Client: The target is putative odorant-binding protein 56a from Aedini: MTSIRLLGLIVFAGVLGQCASQISSDDAKKIDDYRKECVELSDVSVESAVKIHSGVEIEDPDWSTKRYVQCFFQKMQFMDENGVMLKDAVVEFFSRIQDESRAKAMVQNCDIQKENPLDTAYAVLVCYQRNKN

The starting nanobody is: QVQLVESGGGMVQPGGSLRLSCAASGFNFEWYGMSWVRRAPGKGPEWVSVINGGGDKTSYADSVEGRFTISRDNAKNTLYLQMNSLKPEDTALYYCARHKGGGRRGNPDYWGQGTQVTVSS

Consultant: All structures and binding outcomes here are predictions, with no measurements behind them.

Client: Numbering each chain sequentially, the first trial is G102L in the binder's CDR3. Does it gain or lose affinity?

Consultant: It loses predicted affinity. G102 makes a backbone-to-backbone hydrogen bond with target L41, and with leucine there, no reliable binding pose emerges. In this sequence, the loop may depend on glycine's flexibility. The starting design remains our reference, the best so far.

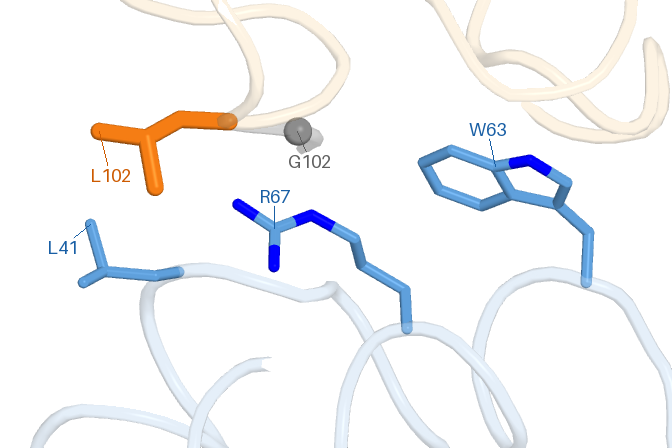
G102L beside target L41, W63 and R67, with the old side chain gray, the new one orange and target residues blue. These views use one predicted model apiece and draw its polar contacts as dashes; a bond that most other predictions lack is treated as absent in the text.

Client: Is the binder improved by E30R, W31F, G54D and G103P?

Consultant: It appears not; predicted binding worsens. In CDR1, E30 hydrogen-bonds to target W63 and N116, while W31 rests against target P117 and L118. Binder G103 shares a backbone hydrogen bond with target L41, which proline could disturb. The variant's placement is uncertain, and no single edit can be blamed.

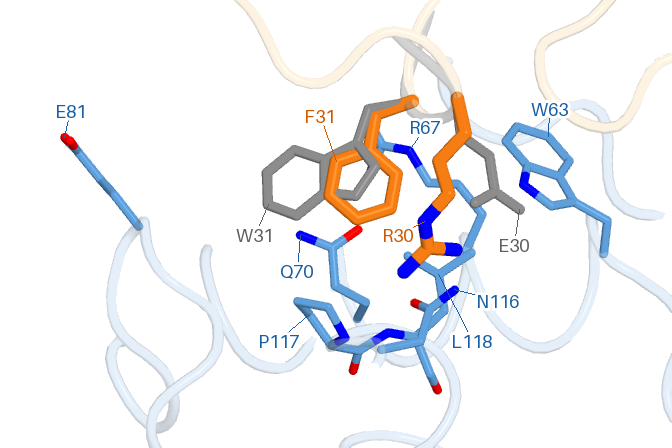
W31F and E30R laid onto the reference pose, with target W63, R67, Q70, N116, P117 and L118.

Client: Suppose R104F were present in CDR3. Would this be a poorer binder?

Consultant: No, it is predicted to be about as good as before. R104's salt bridge to target D43 disappears and phenylalanine finds no lasting partner, but binder R105 takes over the bridge, which may compensate. Binder W31 shifts from target P117 toward R67 and Q70, and binder K57 and G103 lose hydrogen bonds. The edit is not kept.

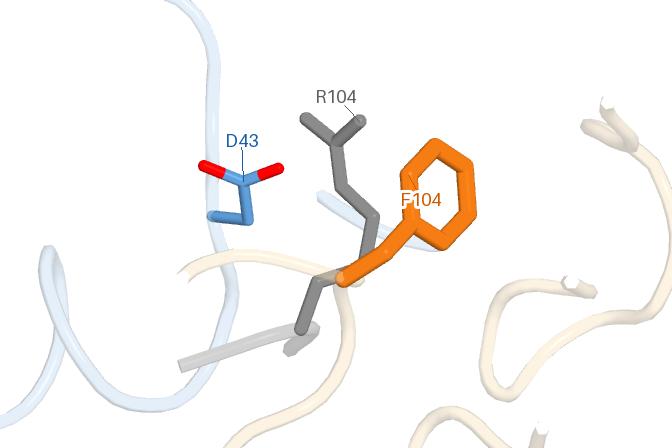
R104F with target D43.

Client: Tighter or looser binding after G53V in CDR2?

Consultant: Looser, by prediction. G53 only grazes target W63, and the valine variant has no dependable pose. There may be little room for a side chain, or the turn may need a backbone shape that favors glycine.

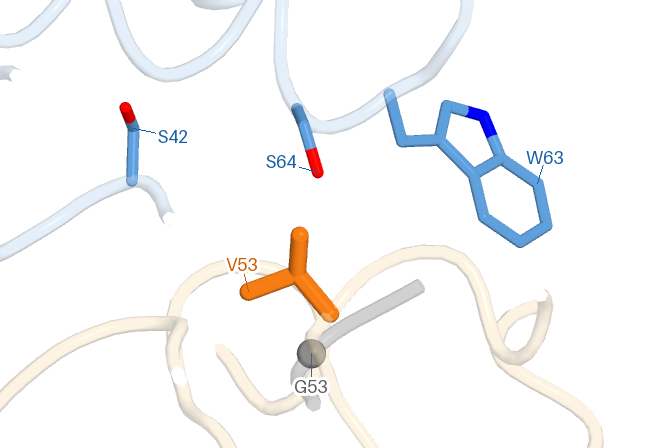
G53V with target S42, W63 and S64.

Client: Is binding better after N52L and G102M, or not?

Consultant: Not better; it is computed to be worse. N52 in CDR2 lightly touches target D43, W63 and S64, and leucine offers their polar groups no side-chain hydrogen bond. Methionine replaces the glycine bonded to target L41. Either could hurt, but there is no clear pose to examine.

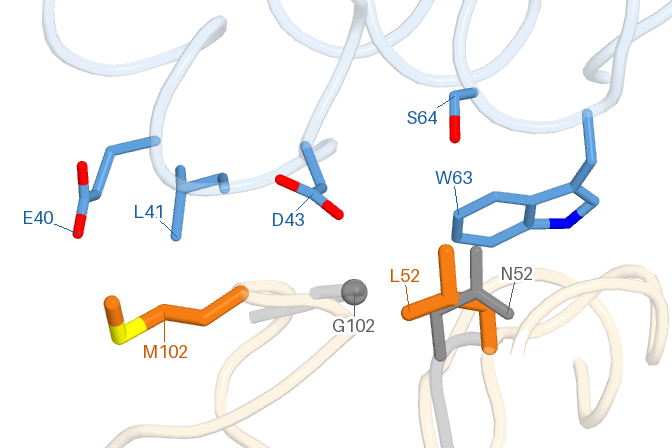
G102M and N52L with target E40, L41, D43, W63 and S64.

Client: Do E30Y, W31F, G54D and G102I bring stronger binding than the reference's?

Consultant: No, modelled binding weakens. These edits replace the side chains meeting target W63, N116, P117 and L118, along with two glycines at the interface. The variant cannot be placed reliably, so contacts don't reveal which edit matters.

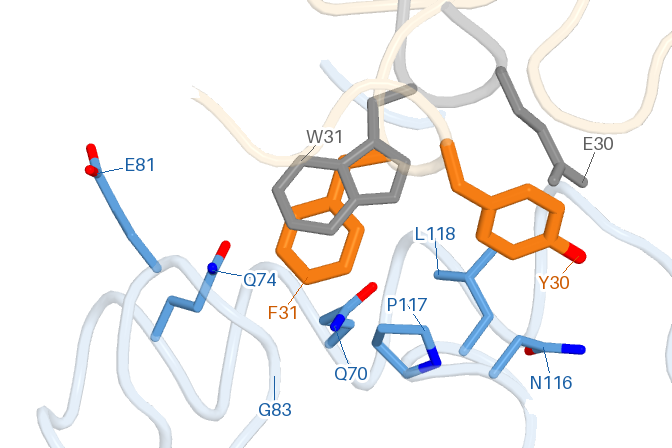
W31F and E30Y with target Q70, Q74, N116, P117 and L118.

Client: Tell me whether the variant with E30L, W31N, N52H and G103R gains or loses affinity.

Consultant: It gains predicted affinity. Where N52 only brushed the surface, H52 hydrogen-bonds to target D43 and S64 and lies against D43 and W63. Histidine plausibly suits this spot because it combines polar nitrogens with a flat ring. L30 gives up glutamate's hydrogen bond to target N116 but nestles against N116 and L118, with its backbone bonded to W63.

N31 keeps the backbone hydrogen bond to target R67 and leans on that residue instead of P117 and L118. R103 loses glycine's bond to target L41 and only skims D43, while binder K57 loses its bond to the D43 backbone. Credit belongs to the four edits together, and all enter the new reference.

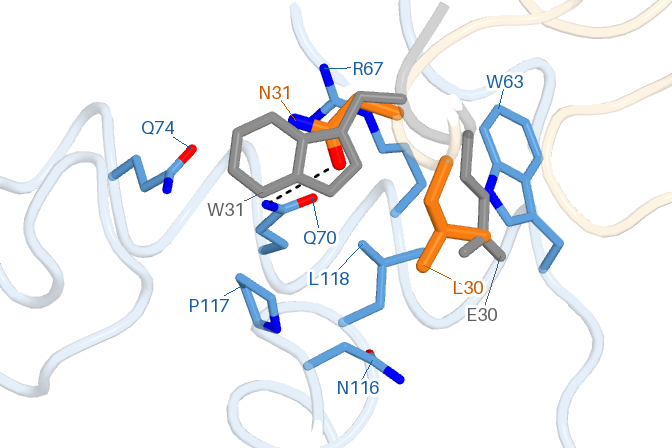
W31N and E30L with target W63, R67, N116, P117 and L118.

Client: Is this binder improved by G53L and G101R?

Consultant: It appears not; predicted binding worsens sharply. G53 sits lightly against target W63, and G101 in CDR3 against target E40 and L41. Arginine might seem a partner for E40, but no convincing pose results. Large side chains may crowd these close approaches.

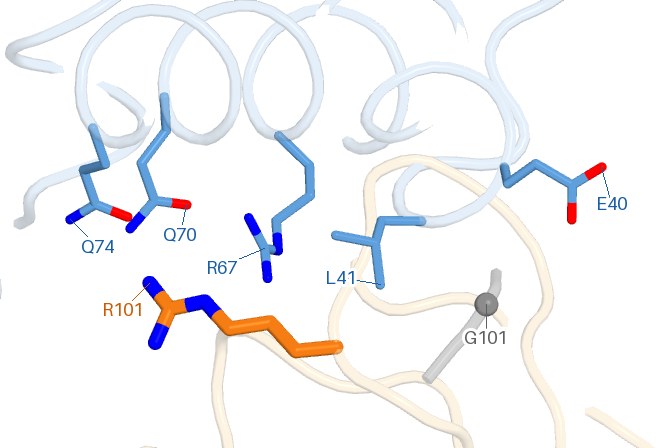
G101R laid onto the reference pose, with target E40, L41, R67, Q70 and Q74.

Client: Suppose G54S and G101D were present. Would it become a poorer binder?

Consultant: Yes, a much poorer one in the predictions. G54 has only a glancing contact with target W63, and G101 with E40 and L41, yet the variant has no settled pose. Aspartate could be repelled by E40, or either loop may need its glycine. The latter would also fit the previous trial, which puts the opposite charge at 101.

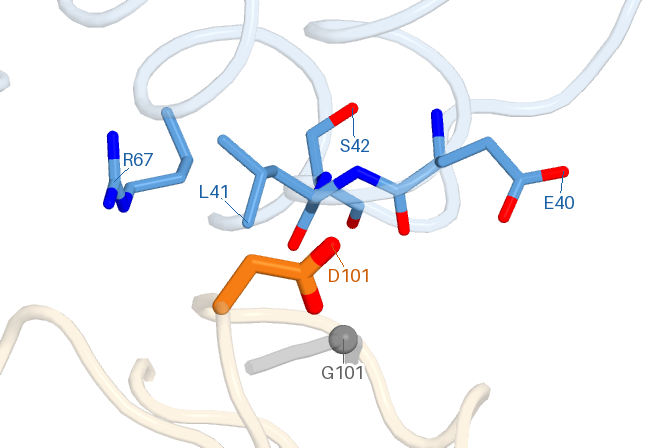
G101D laid onto the reference pose, with target E40, L41, S42 and R67.

Client: Tighter or looser after L30D, Y32L, D56E and K100I?

Consultant: Far looser, as modelled. In the reference, binder L30 lies against target N116 and L118, and binder K100 against target L41. Binder Y32 grazes target W63, whose backbone hydrogen-bonds with binder D56. A charge beside the hydrophobic L118 may be costly, but with four edits and no trustworthy pose, that remains a guess.

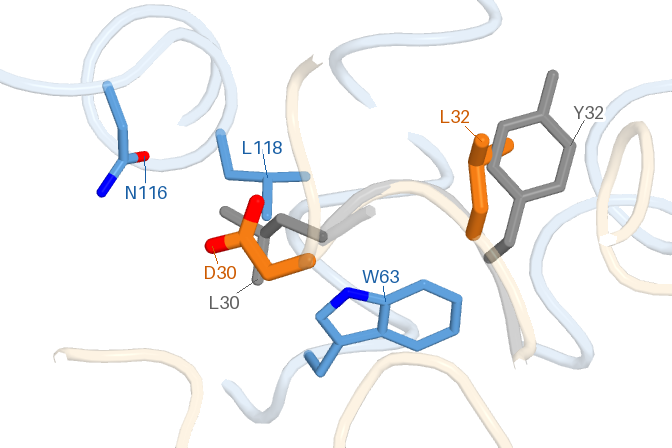
L30D and Y32L with target W63, N116 and L118.

Client: Is binding better after L30I, G33Y, G53I and G54A, or not?

Consultant: It is predicted to be much worse. All three binder glycines lightly touch target W63, and L30's backbone bonds to it. No reliable pose survives, which suggests that the added bulk may fill the space this tryptophan needs.

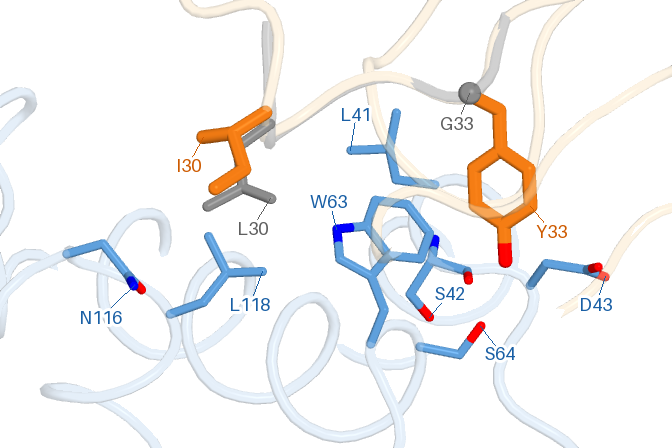
L30I and G33Y laid onto the reference pose, with target D43, W63, S64, N116 and L118.

Client: Do G53D, G101D, G102P and R104T bring stronger binding than the reference's?

Consultant: No, computed binding weakens greatly. In this reference, R104 has no stable partner, and G102 only skims target E40 through D43 and W63. Adding two acids and removing a base could be unfavorable near that acidic stretch, and proline restricts the loop. The variant's pose is too uncertain to confirm either idea.

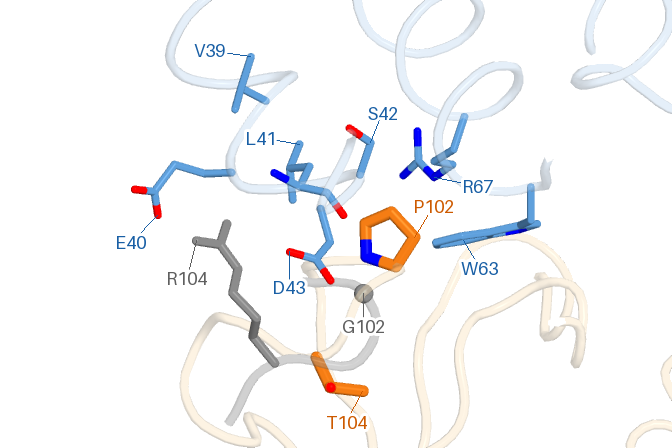
R104T and G102P laid onto the reference pose, with target E40, L41, S42, D43 and W63.

Client: Does the variant with L30D, G53R, G102A and R104V gain or lose affinity?

Consultant: It loses a great deal of predicted affinity. It gives up the leucine beside target L118 and the glycine at 53 near target W63, and has no well-defined pose. Hydrophobic, acidic and basic replacements for G53 have now all appeared in poorer variants, though only valine was tried alone.

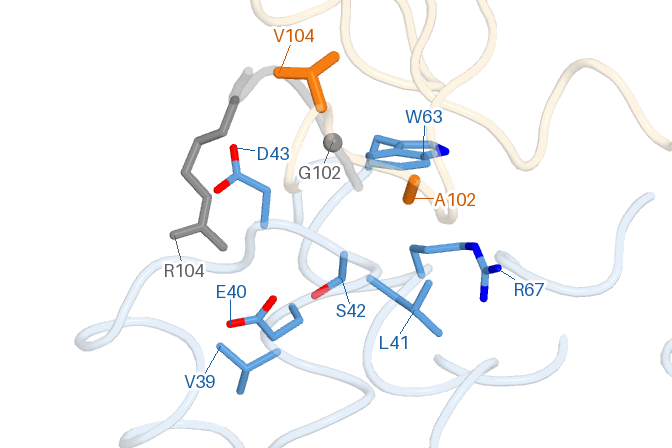
R104V and G102A laid onto the reference pose, with target E40, L41, S42, D43 and W63.

Client: Is the current reference improved by G102L alone?

Consultant: It appears so; predicted binding strengthens. Where glycine made only light contact, L102 forms backbone-to-backbone hydrogen bonds with target E40 and L41 and sets its hydrophobic side chain against W63. Binder K57 gains a salt bridge to target D43, and binder R103 gains a backbone bond to E40 and closer contact with D43.

The same edit was unfavorable in the starting design, so its effect depends on the four edits adopted since. Perhaps they position CDR3 so that leucine fits. G102L joins the reference.

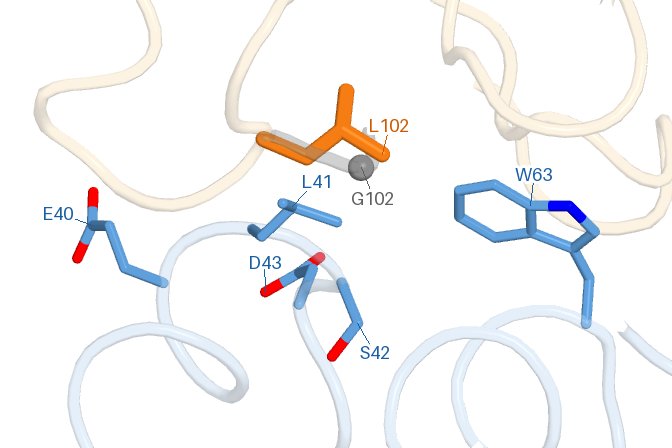
G102L with target E40, L41, S42, D43 and W63.

Client: Suppose H99A and K100G were present in CDR3. Would the binder be poorer?

Consultant: No, it is expected to be a better one. Direct contacts don't explain why: before and after, position 99 has no persistent partner and position 100 just brushes target L41. Binder L102 gains contact with target S42 but loses its backbone bond to L41, and binder D56 loses its bond to target W63. Smaller residues may let the loop settle more comfortably. Both edits are carried forward.

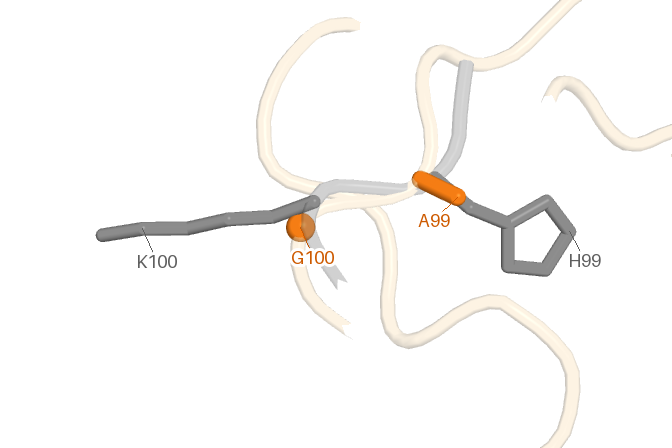
K100G and H99A, with no target residue close enough to be drawn.

Client: Tighter or looser binding after R103L?

Consultant: Looser, the predictions say. R103 now lies along target V39, E40 and D43, forms a salt bridge with D43, and hydrogen-bonds to the backbones of E40 and V44. Leucine retains only packing against D43, presumably because it lacks arginine's charge and side-chain hydrogen-bond donors. Binder K57 also loses its salt bridge, and binder L102 loses its bond to E40 and its contact with target S42. The reference keeps R103.

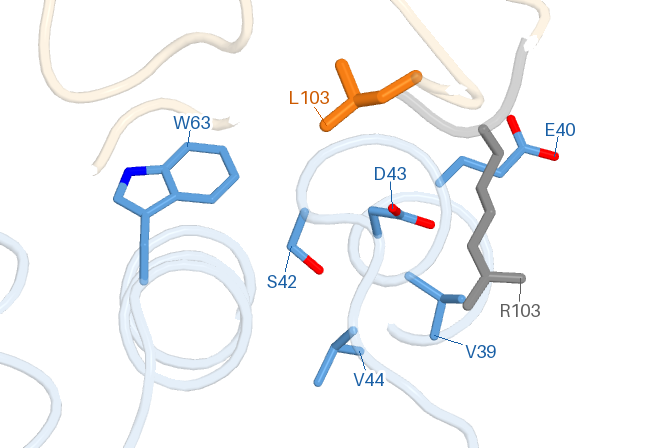
R103L with target V39, E40, S42, D43, V44 and W63.

Client: Which design is best overall?

Consultant: The one carrying E30L, W31N, N52H, H99A, K100G, G102L and G103R: QVQLVESGGGMVQPGGSLRLSCAASGFNFLNYGMSWVRRAPGKGPEWVSVIHGGGDKTSYADSVEGRFTISRDNAKNTLYLQMNSLKPEDTALYYCARAGGLRRRGNPDYWGQGTQVTVSS

It is predicted to bind far better than the start, with a confidently modelled interface.

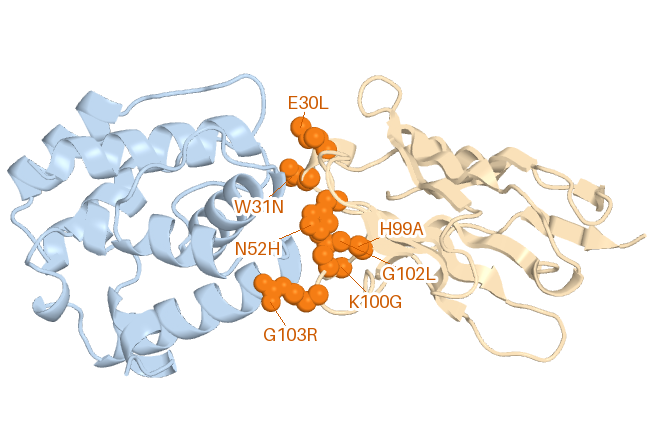
The final complex, with the target pale blue, the binder pale orange and side chains that differ from the start as orange spheres.

Client: What does this target want from a binder?

Consultant: The predictions favor packing around target W63, supplied by binder H52 and L102, with the histidine also hydrogen-bonding to target D43 and S64. That leucine helps only in a suitable sequence context. They also favor positive side chains facing the target's acidic stretch: binder K57 and R103 pair with D43, and binder R104 with E40. Of these, arginine at 103 has the clearest support from a single edit.

In CDR1, the favored design has hydrophobic L30 against target N116 and L118, and compact N31 against target R67, each anchored by a backbone hydrogen bond. Small residues at binder positions 99 and 100 are favored as a pair.

The predictions argue against replacing binder G53 or trading R103 for a hydrophobic residue such as leucine. More tentatively, since these edits came in groups, they disfavor replacing the glycines at 33, 54 and 101, or putting aspartate at 30.